The target is L-2-amino-thiazoline-4-carboxylic acid hydrolase, a bacterial enzyme. The site comprises a stretch of β-strand rich in acidic and aliphatic residues, together with neighboring helical and loop segments. The binder is a 115-residue nanobody, numbered sequentially along its chain rather than by an antibody scheme. All structures and binding outcomes described here are computed, with none measured in the laboratory.

Target sequence: MSDDHNSKNPDEPPVSEDGLNAKLGVLTRREVEARILIPLIDALGDAFGRDEVLAVVRDTIVKIAREQGAALSQQMGGDSLKHFVDSLAYWTQDNALEIDVIEESDEALAFNVTRCRYAELYESLGIREIGSTFSCTRDFALIEGFNPDISLERTQTIMEGADFCDFRYRRKK

Starting binder sequence: QLQLVESGGGLVQAGGSMRLSCAASRNKNIRNYGWHRQAPGKQRELVAKIAYKYPFVADSVKGRFTISRDNTKNTVYLQMNSLKVEDTAVYYCAARLREEKEEYWGQGTQVTVSS

Folding the sequences together gives this model.
């Protein structure tokens, strides 16, 4: 009946679990999302103002990423840095990222992304400029949702024209 | 010093399969493994790498080659399927240790694909 809204965790939606990262991999998922979002953003921007529409979209994507971070820790069975490292397979699936690991321990994860198929995807779809705003900002919200005691520093991205992305995760003390 | 020993190379017909292995000495904490190849008259090129558990393969071999590692044996593998004559090369294993920047290289193993 309609009582599914009163589950043990009432802040969760009553719909089926989101298993798409496992079914599709994140690269394919981003393509599916982008192919409908681009014409919608264009049409809504023409109707209501592009800057206003993009601001709403960005804020919404950040909220979704935070919620997905929290769900990810549950799916991985914990919120440690090791659990987070294991989850990154969803983002690297389908040859999506070439990475160089610099440091990996209980306290820190440091790696560089030296090839990013997400940037190549958004370039091919003609939205690299807004893709960097909406895609790369997900990473900060994702880890915040996963475990707020893990911080991310990243000063450059391939999406924005750098030679590599410099991911530096660290547990707060 | 880390030592890397490749095995599994040889002669194979086009369309066939071959698995390369690379055993690392027990001086562990290896962050990254890679397979590179060098054909006659060409520059050495990346074929596949695996950082921690995250594989990446070059576009020229995507869908045909798979890299994997077994950390209990300090070994990395390259499974090569649907081999083509242009896959003929010397294949080199490479590894980078945790907290070190330089790569260590094996001596190479010849793979020859006949038509």
């Amino acid at each position: 009946m309609s009582d599914d809204h009163n589950s043990k965790n009432p802040d969760e939606p009553p719909v089926s679990e989101d298993g798409l990262n496992a079914k599709l991999g994140v690269l394919t998922r981003r393509e599916v999302e982008a192919r409908i979002l681009i014409p919608l953003i264009d049409a809504l921007g023409d109707a209501f103002g592009r800057d206003e529409v993009l601001a709403v979209v960005r804020d919404t994507i950040v909220k979704i990423a935070r919620e997905q971070g929290a769900a990810l820790s549950q799916q991985m069975g914990g919120d440690s840095l090791k659990h987070f490292v294991d989850s990154l397979a969803y983002w690297t699936q389908d040859n999506a990222l070439e990475i160089d690991v610099i440091e990996e321990s209980d306290e820190a994860l440091a790696f560089n992304v030296t090839r990013c198929r997400y940037a190549e995807l958004y370039e091919s779809l003609g939205i690299r400029e807004i893709g960097s705003t909406f895609s790369c900002t997900r990473d900060f919200a994702l880890i915040e949702g996963f475990n707020p005691d893990i911080s991310l520093e990243r000063t450059q991205t391939i999406m924005e024209g750098a030679d590599f992305c410099d991911f530096r995760y660290r547990r707060k003390k | 010093q880390l030592q890397l020993v490749e095995s599994g190379g040889g002669l194979v017909q086009a369309g066939g399969s071959m698995r390369l292995s690379c055993a690392a000495s027990r001086n562990k904490n290896i962050r990254n493994y890679g397979w590179h190849r060098q054909a006659p008259g060409k520059q050495r090129e990346l074929v596949a790498k695996i950082a921690y558990k995250y594989p990446f393969v070059a576009d020229s071999v995507k869908g045909r080659f798979t890299i994997s590692r077994d950390n209990t044996k300090n070994t990395v593998y390259l499974q090569m399927n649907s081999l083509k004559v242009e896959d003929t090369a010397v294949y080199y294993c490479a590894a980078r240790l945790r907290e070190e920047k330089e790569e260590y290289w094996g001596q190479g193993t010849q793979v020859t694909v006949s038509s």

In the starting model, CDR2 of the binder (K49, A51, Y52, K53, Y54, F56 and V57) meets target residues between V85 and E104, while framework residue D59 pairs with target R115 and R117. Each design makes one replacement in the running best, initially the starting binder, and a replacement is carried forward only if it improves predicted binding.

For F56S, in CDR2, predicted binding is greatly weakened relative to the running best. Binder F56 rests against target N95, L97 and E98, and the serine variant cannot be placed on the target with confidence. A small hydroxyl side chain probably cannot cover the surface that the phenyl ring occupies.

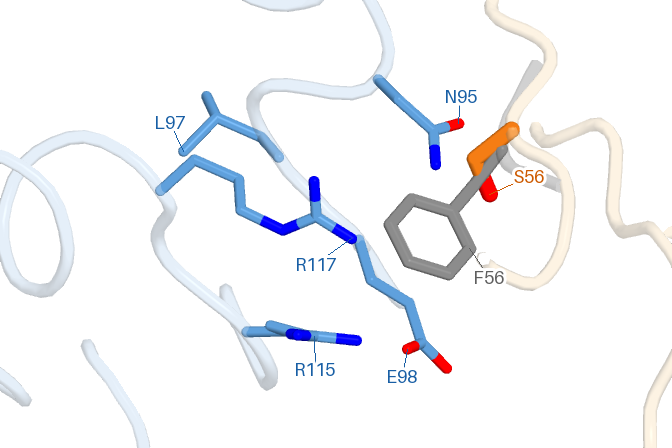
The F56S replacement near target N95, L97 and E98, with the old side chain in gray, the new one in orange and target residues in blue. Only one of the repeated predictions is pictured each time, with dashes for its possible hydrogen bonds; a bond that most other predictions lack is treated as absent in the text.

The computed verdict on R31V, in CDR1, is improved binding. The arginine only grazes target V101, whereas valine packs against it, plausibly because a compact nonpolar group better suits this aliphatic neighbor. Elsewhere, binder E99 gains a backbone-to-backbone hydrogen bond with target I102, although it also approaches the like-charged target E103, and binder K62 loses contact with target N95. R31V is carried forward.

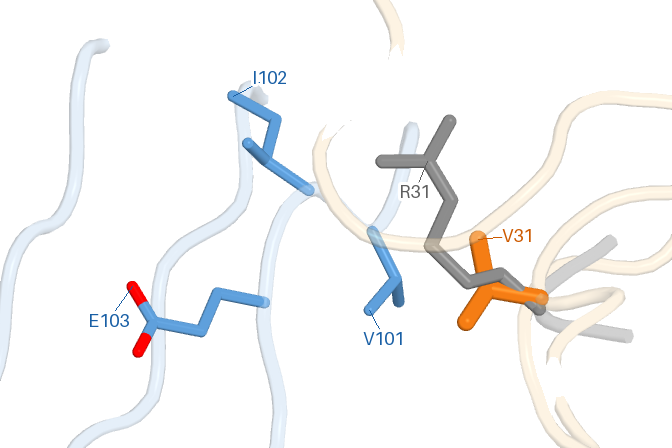
The R31V replacement with target V101, I102 and E103.

If K49P is made in CDR2, the running best is predicted to remain by far the better binder. K49 lies against target E98 and, in the starting model, forms salt bridges with target E98 and D100. The proline variant has no reliable bound arrangement. Proline removes the positive charge and a backbone amide hydrogen, so both lost charge pairing and a disturbed local fold may contribute.

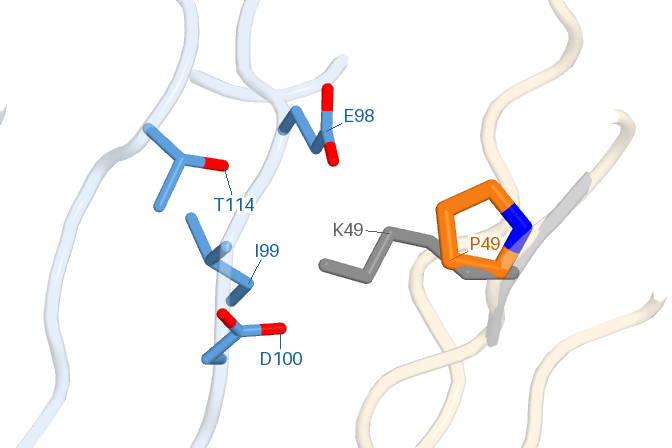
The K49P replacement with target E98, I99 and D100.

The next design models A51Y, in CDR2, which appears to impair binding severely. The methyl group of binder A51 sits against target I99, and no dependable complex emerges with tyrosine in its place. The likely explanation is that the chains approach too closely here to admit an aromatic ring.

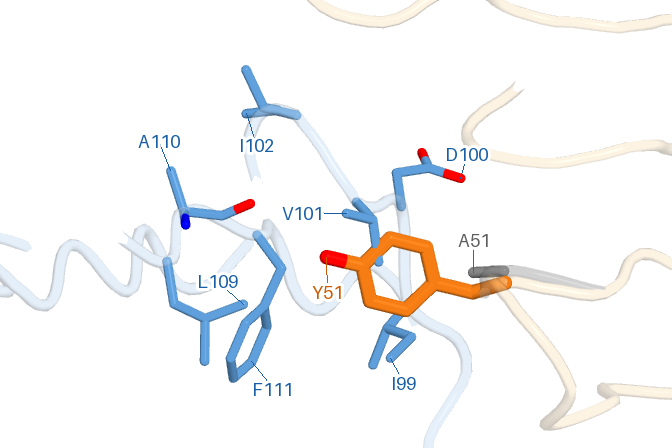
The A51Y replacement with target I99, D100, V101 and F111.

If K49R is applied to the binder, binding is expected to go down. Arginine keeps the salt bridge with target E98 but loses the lysine's packing on that residue and its bridge to target D100. A new hydrogen bond from binder N32 to target D100 does not make up the difference. Positive charge alone thus seems insufficient, and the slimmer lysine may fit better beside the two carboxylates.

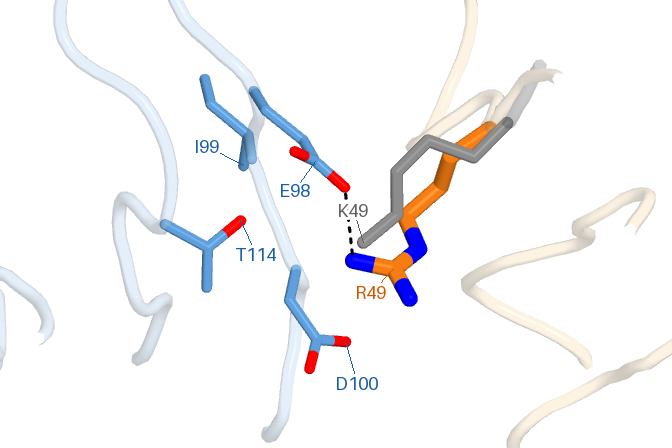
The K49R replacement with target E98, I99 and D100.

With F56P, the binder is predicted to hold the target much less firmly. In the running best, the phenyl ring contacts target N95, L97, E98 and R115, whereas the position of the proline variant is uncertain. Like serine, proline lacks the ring's reach, and it may also strain the backbone next to binder V57, which hydrogen bonds to target N95.

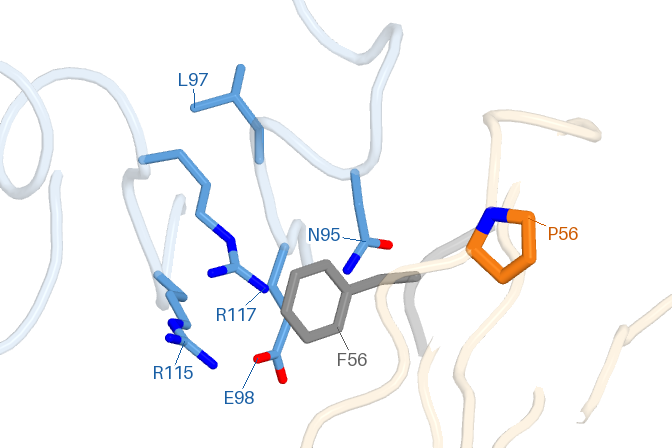
The F56P replacement with target N95, L97, E98 and R115.

For V57Q, in CDR2, predicted binding is essentially unchanged relative to the running best. Both residues hydrogen bond to target N95 through their own backbone, which probably explains why the side chain matters little. Binder K62 regains contact with target N95 without evident benefit, and V57 is retained.

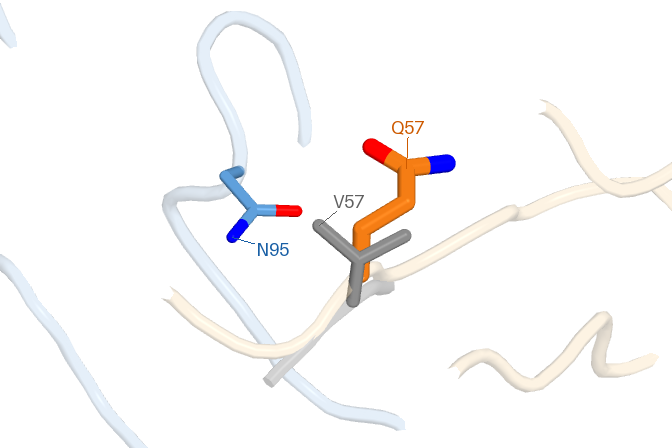
The V57Q replacement with target N95.

The computed verdict on Y54N, in CDR2, is roughly unchanged binding. Tyrosine lies along a helical part of the target, touching V85, L88, A89 and T92 and hydrogen bonding to the V85 backbone. Asparagine instead hydrogen bonds to target T92 and packs against target T92 and I99, while binder K62 again reaches target N95. The new contacts apparently offset the loss of the ring. Y54 stays in the running best.

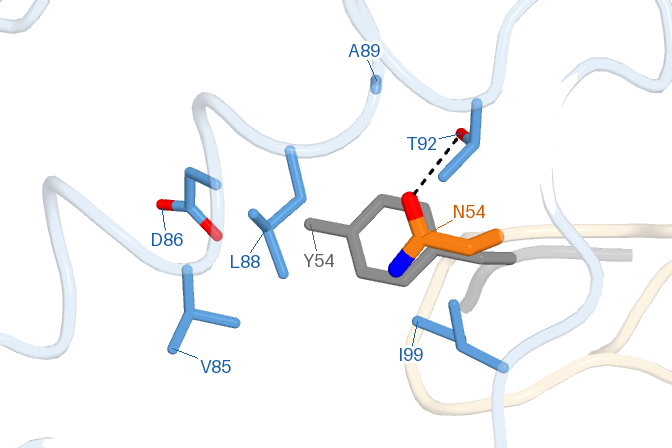
The Y54N replacement with target V85, L88, A89, T92 and I99.

If K53H is made in CDR2, the running best is expected to remain the better binder. Lysine packs against target D86 and forms a salt bridge with it, whereas histidine makes no persistent contact with the target. Being shorter and mostly uncharged at neutral pH, histidine is presumably a poor partner for this carboxylate.

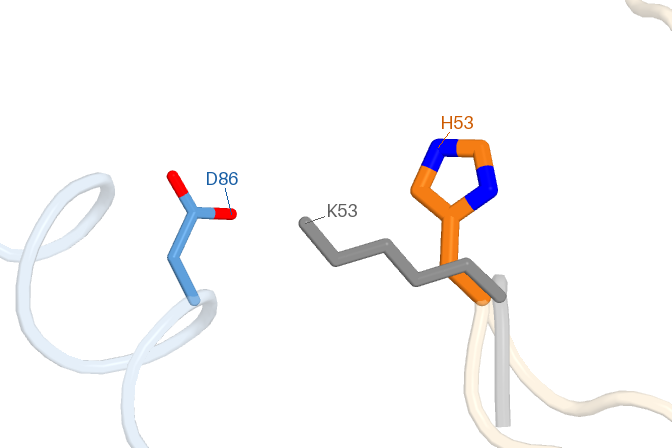
The K53H replacement with target D86.

The replacement modeled next is R98F, in CDR3, and it appears to impair binding. Binder R98 forms a salt bridge with target E104, while phenylalanine settles against target E103 instead. On this acidic stretch, nonpolar contact seems an inadequate exchange for a complementary charge, and R98 is kept.

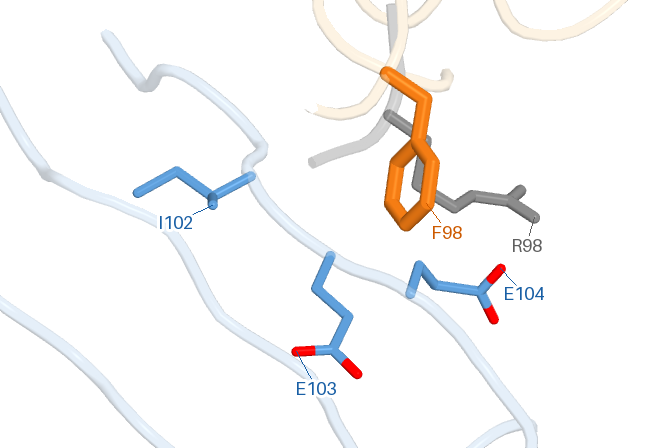
The R98F replacement with target I102, E103 and E104.

If N32L is applied in CDR1, predicted binding falls sharply. Binder N32 hydrogen bonds to the backbone of target V101, and the leucine variant yields no trustworthy bound model. Leucine is similar in size but has no polar side-chain group, so it may leave a backbone group of the target strand covered and without a partner.

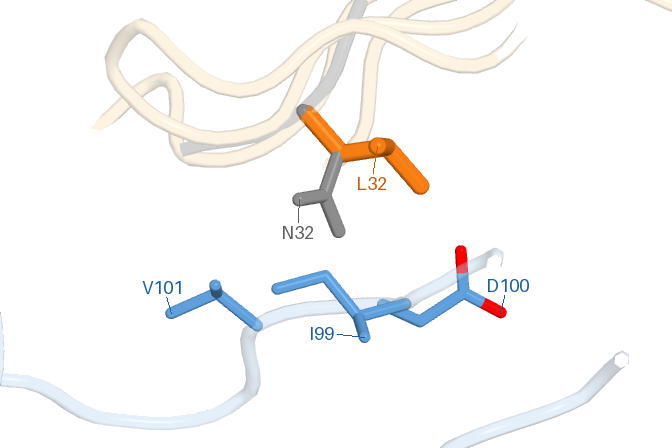
The N32L replacement with target I99, D100 and V101.

With N32I, the modeled binder holds the target far less firmly than the running best does. Isoleucine likewise cannot reproduce the amide's hydrogen bond to the target V101 backbone, and its complex is poorly defined. The similar outcome for two differently branched aliphatic residues points to a need for the polar amide, although steric effects are not excluded.

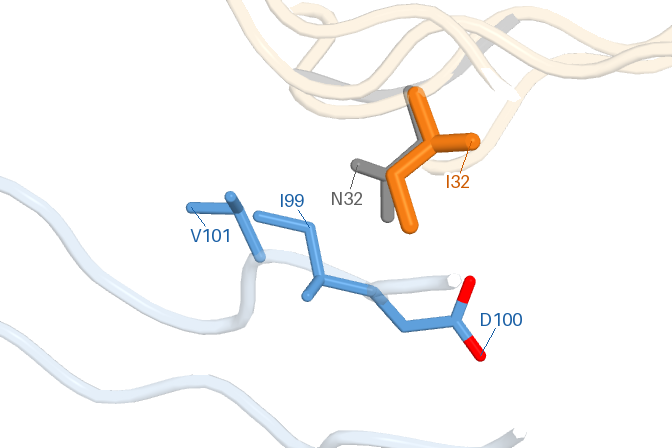
The N32I replacement with target I99, D100 and V101.

For E103D, in the binder's CDR3, predicted binding is improved relative to the running best. Neither glutamate nor aspartate makes a lasting contact with the target, so direct contacts do not explain the result. Elsewhere, binder Y52 gains a hydrogen bond to target K82 and binder K62 packs against target N95, which may reflect an indirect adjustment of the interface. E103D is carried forward with R31V.

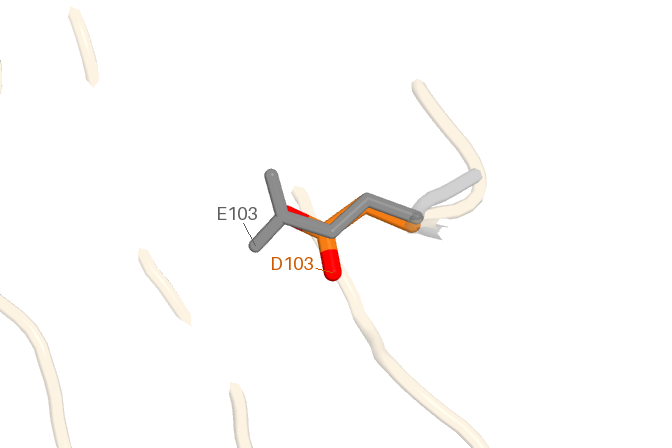
The E103D replacement in the binder, with no target residue near enough to be drawn.

The computed verdict on F56I is greatly reduced binding. The phenylalanine contacts target N95, L97 and E98, whereas the isoleucine variant has no well-defined placement. Because isoleucine is itself hydrophobic, this result, together with those for serine and proline, suggests that the site calls for the breadth and flatness of the ring.

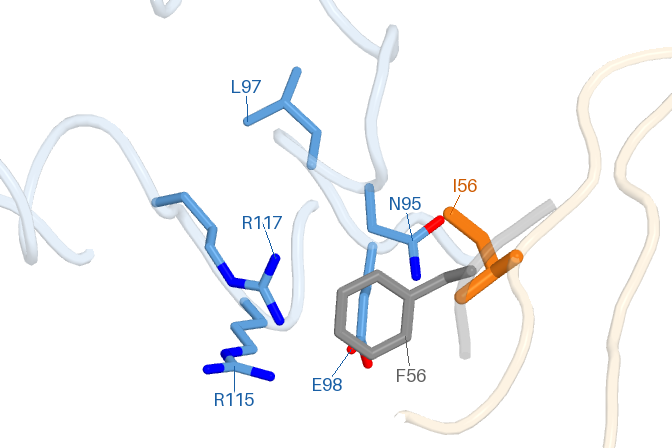
The F56I replacement with target N95, L97, E98 and R115.

If Y52N is made in CDR2, the running best is predicted to be about matched. Tyrosine hydrogen bonds to target K82 and D86 and touches target V85. Asparagine hydrogen bonds to target E104 instead, and binder Y54 loses its bond to the target D86 backbone. The tyrosine's particular contacts therefore look replaceable, but Y52N is not carried forward.

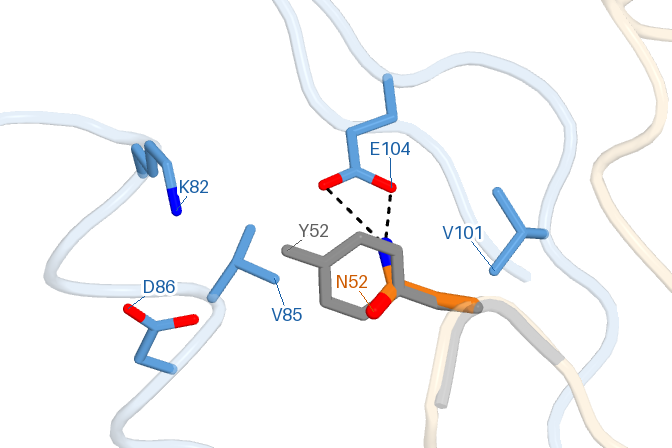
The Y52N replacement with target K82, V85, D86 and E104.

The next design models Y54E, which appears to impair binding severely. In the running best, Y54 hydrogen bonds to the backbone of target V85 and D86 and lies against target L88, A89 and T92. The glutamate variant cannot be positioned reliably. Since neutral asparagine is tolerated, loss of the ring is unlikely to be the whole cause, and a negative charge near target D86 and nonpolar helix residues is the more probable difficulty.

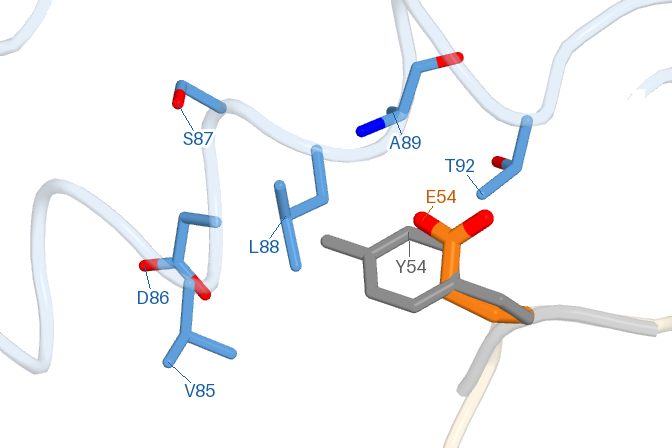
The Y54E replacement with target V85, D86, L88, A89 and T92.

If Y52L is applied to the binder, predicted binding goes up. Leucine gives up the tyrosine's contacts with target K82, V85 and D86 and packs against target V101 and E104. Asparagine also reaches target E104 but brings no gain, so the benefit plausibly comes from nonpolar packing around target V101, which binder V31 also touches. Y52L joins R31V and E103D in the running best.

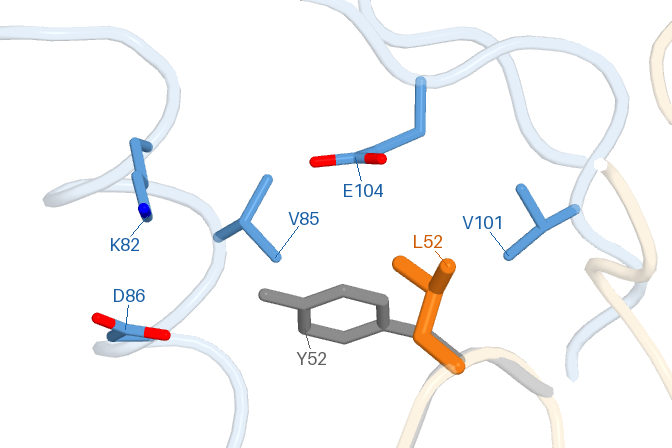
The Y52L replacement with target K82, V85, D86, V101 and E104.

With E99D, in CDR3, the binder is predicted to hold the target about as firmly as before. Both residues make the backbone-to-backbone hydrogen bond with target I102, and both place a negative charge near target E103. Aspartate loses the packing against that residue, and binder R98 loses its salt bridge to target E104, at no clear cost. The preserved backbone bond may matter more than side-chain length. E99 is retained.

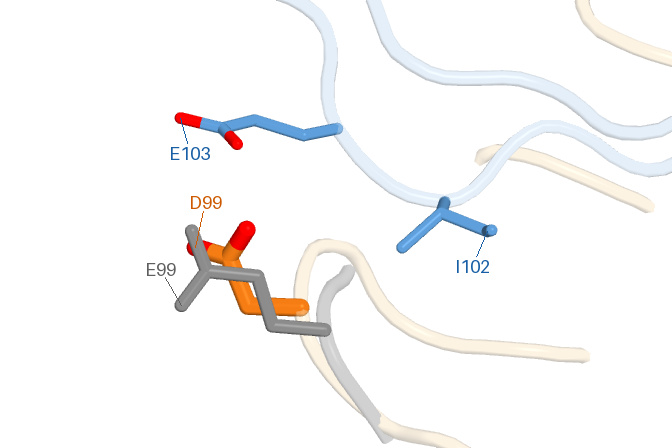
The E99D replacement with target I102 and E103.

The best design overall is R31V+Y52L+E103D. It is predicted to bind far better than the starting binder, and its interface is modeled with confidence.

Final binder sequence: QLQLVESGGGLVQAGGSMRLSCAASRNKNIVNYGWHRQAPGKQRELVAKIALKYPFVADSVKGRFTISRDNTKNTVYLQMNSLKVEDTAVYYCAARLREEKEDYWGQGTQVTVSS

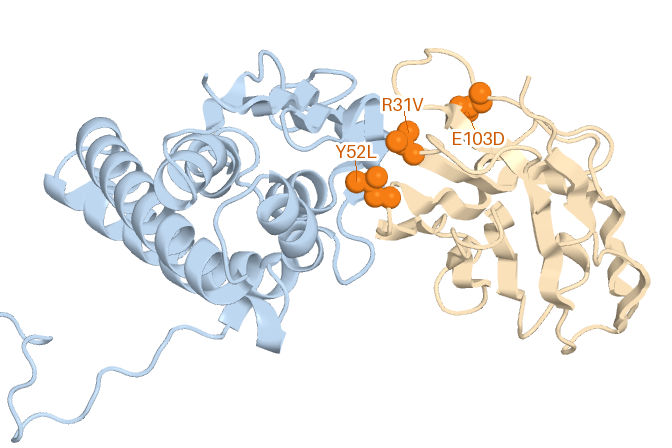
The whole final complex, with the target in pale blue, the binder in pale orange and the side chains that differ from the start as orange spheres.

The predictions favor a binder whose CDR2 fits the target closely, supported by CDR1 and CDR3 along the target strand. The most demanding positions call for an aromatic ring at binder position 56 against target N95, L97, E98 and R115, a small side chain at 51 against target I99, lysine at 49 beside target E98, and a polar amide at 32 for the target V101 backbone. Aliphatic residues at binder positions 31 and 52 are favored around target V101, while position 54 accepts either tyrosine or asparagine against the helix. Positive side chains at binder positions 53 and 98 complement target D86 and E104, although the latter salt bridge can lapse without a clear penalty. Binder positions 57 and 99 hydrogen bond through their backbones and tolerate the replacements tried, and aspartate is preferred at binder position 103 for reasons that remain unclear. Binder D59 pairs with target R115 and R117 in both the starting and final models, but its contribution is untested.

The predictions most strongly disfavor removing the ring at binder position 56, adding bulk at 51, and introducing proline at 49, aliphatic residues at 32 or a negative charge at 54. Smaller but clear losses in binding are expected from arginine at 49, histidine at 53 and phenylalanine at 98.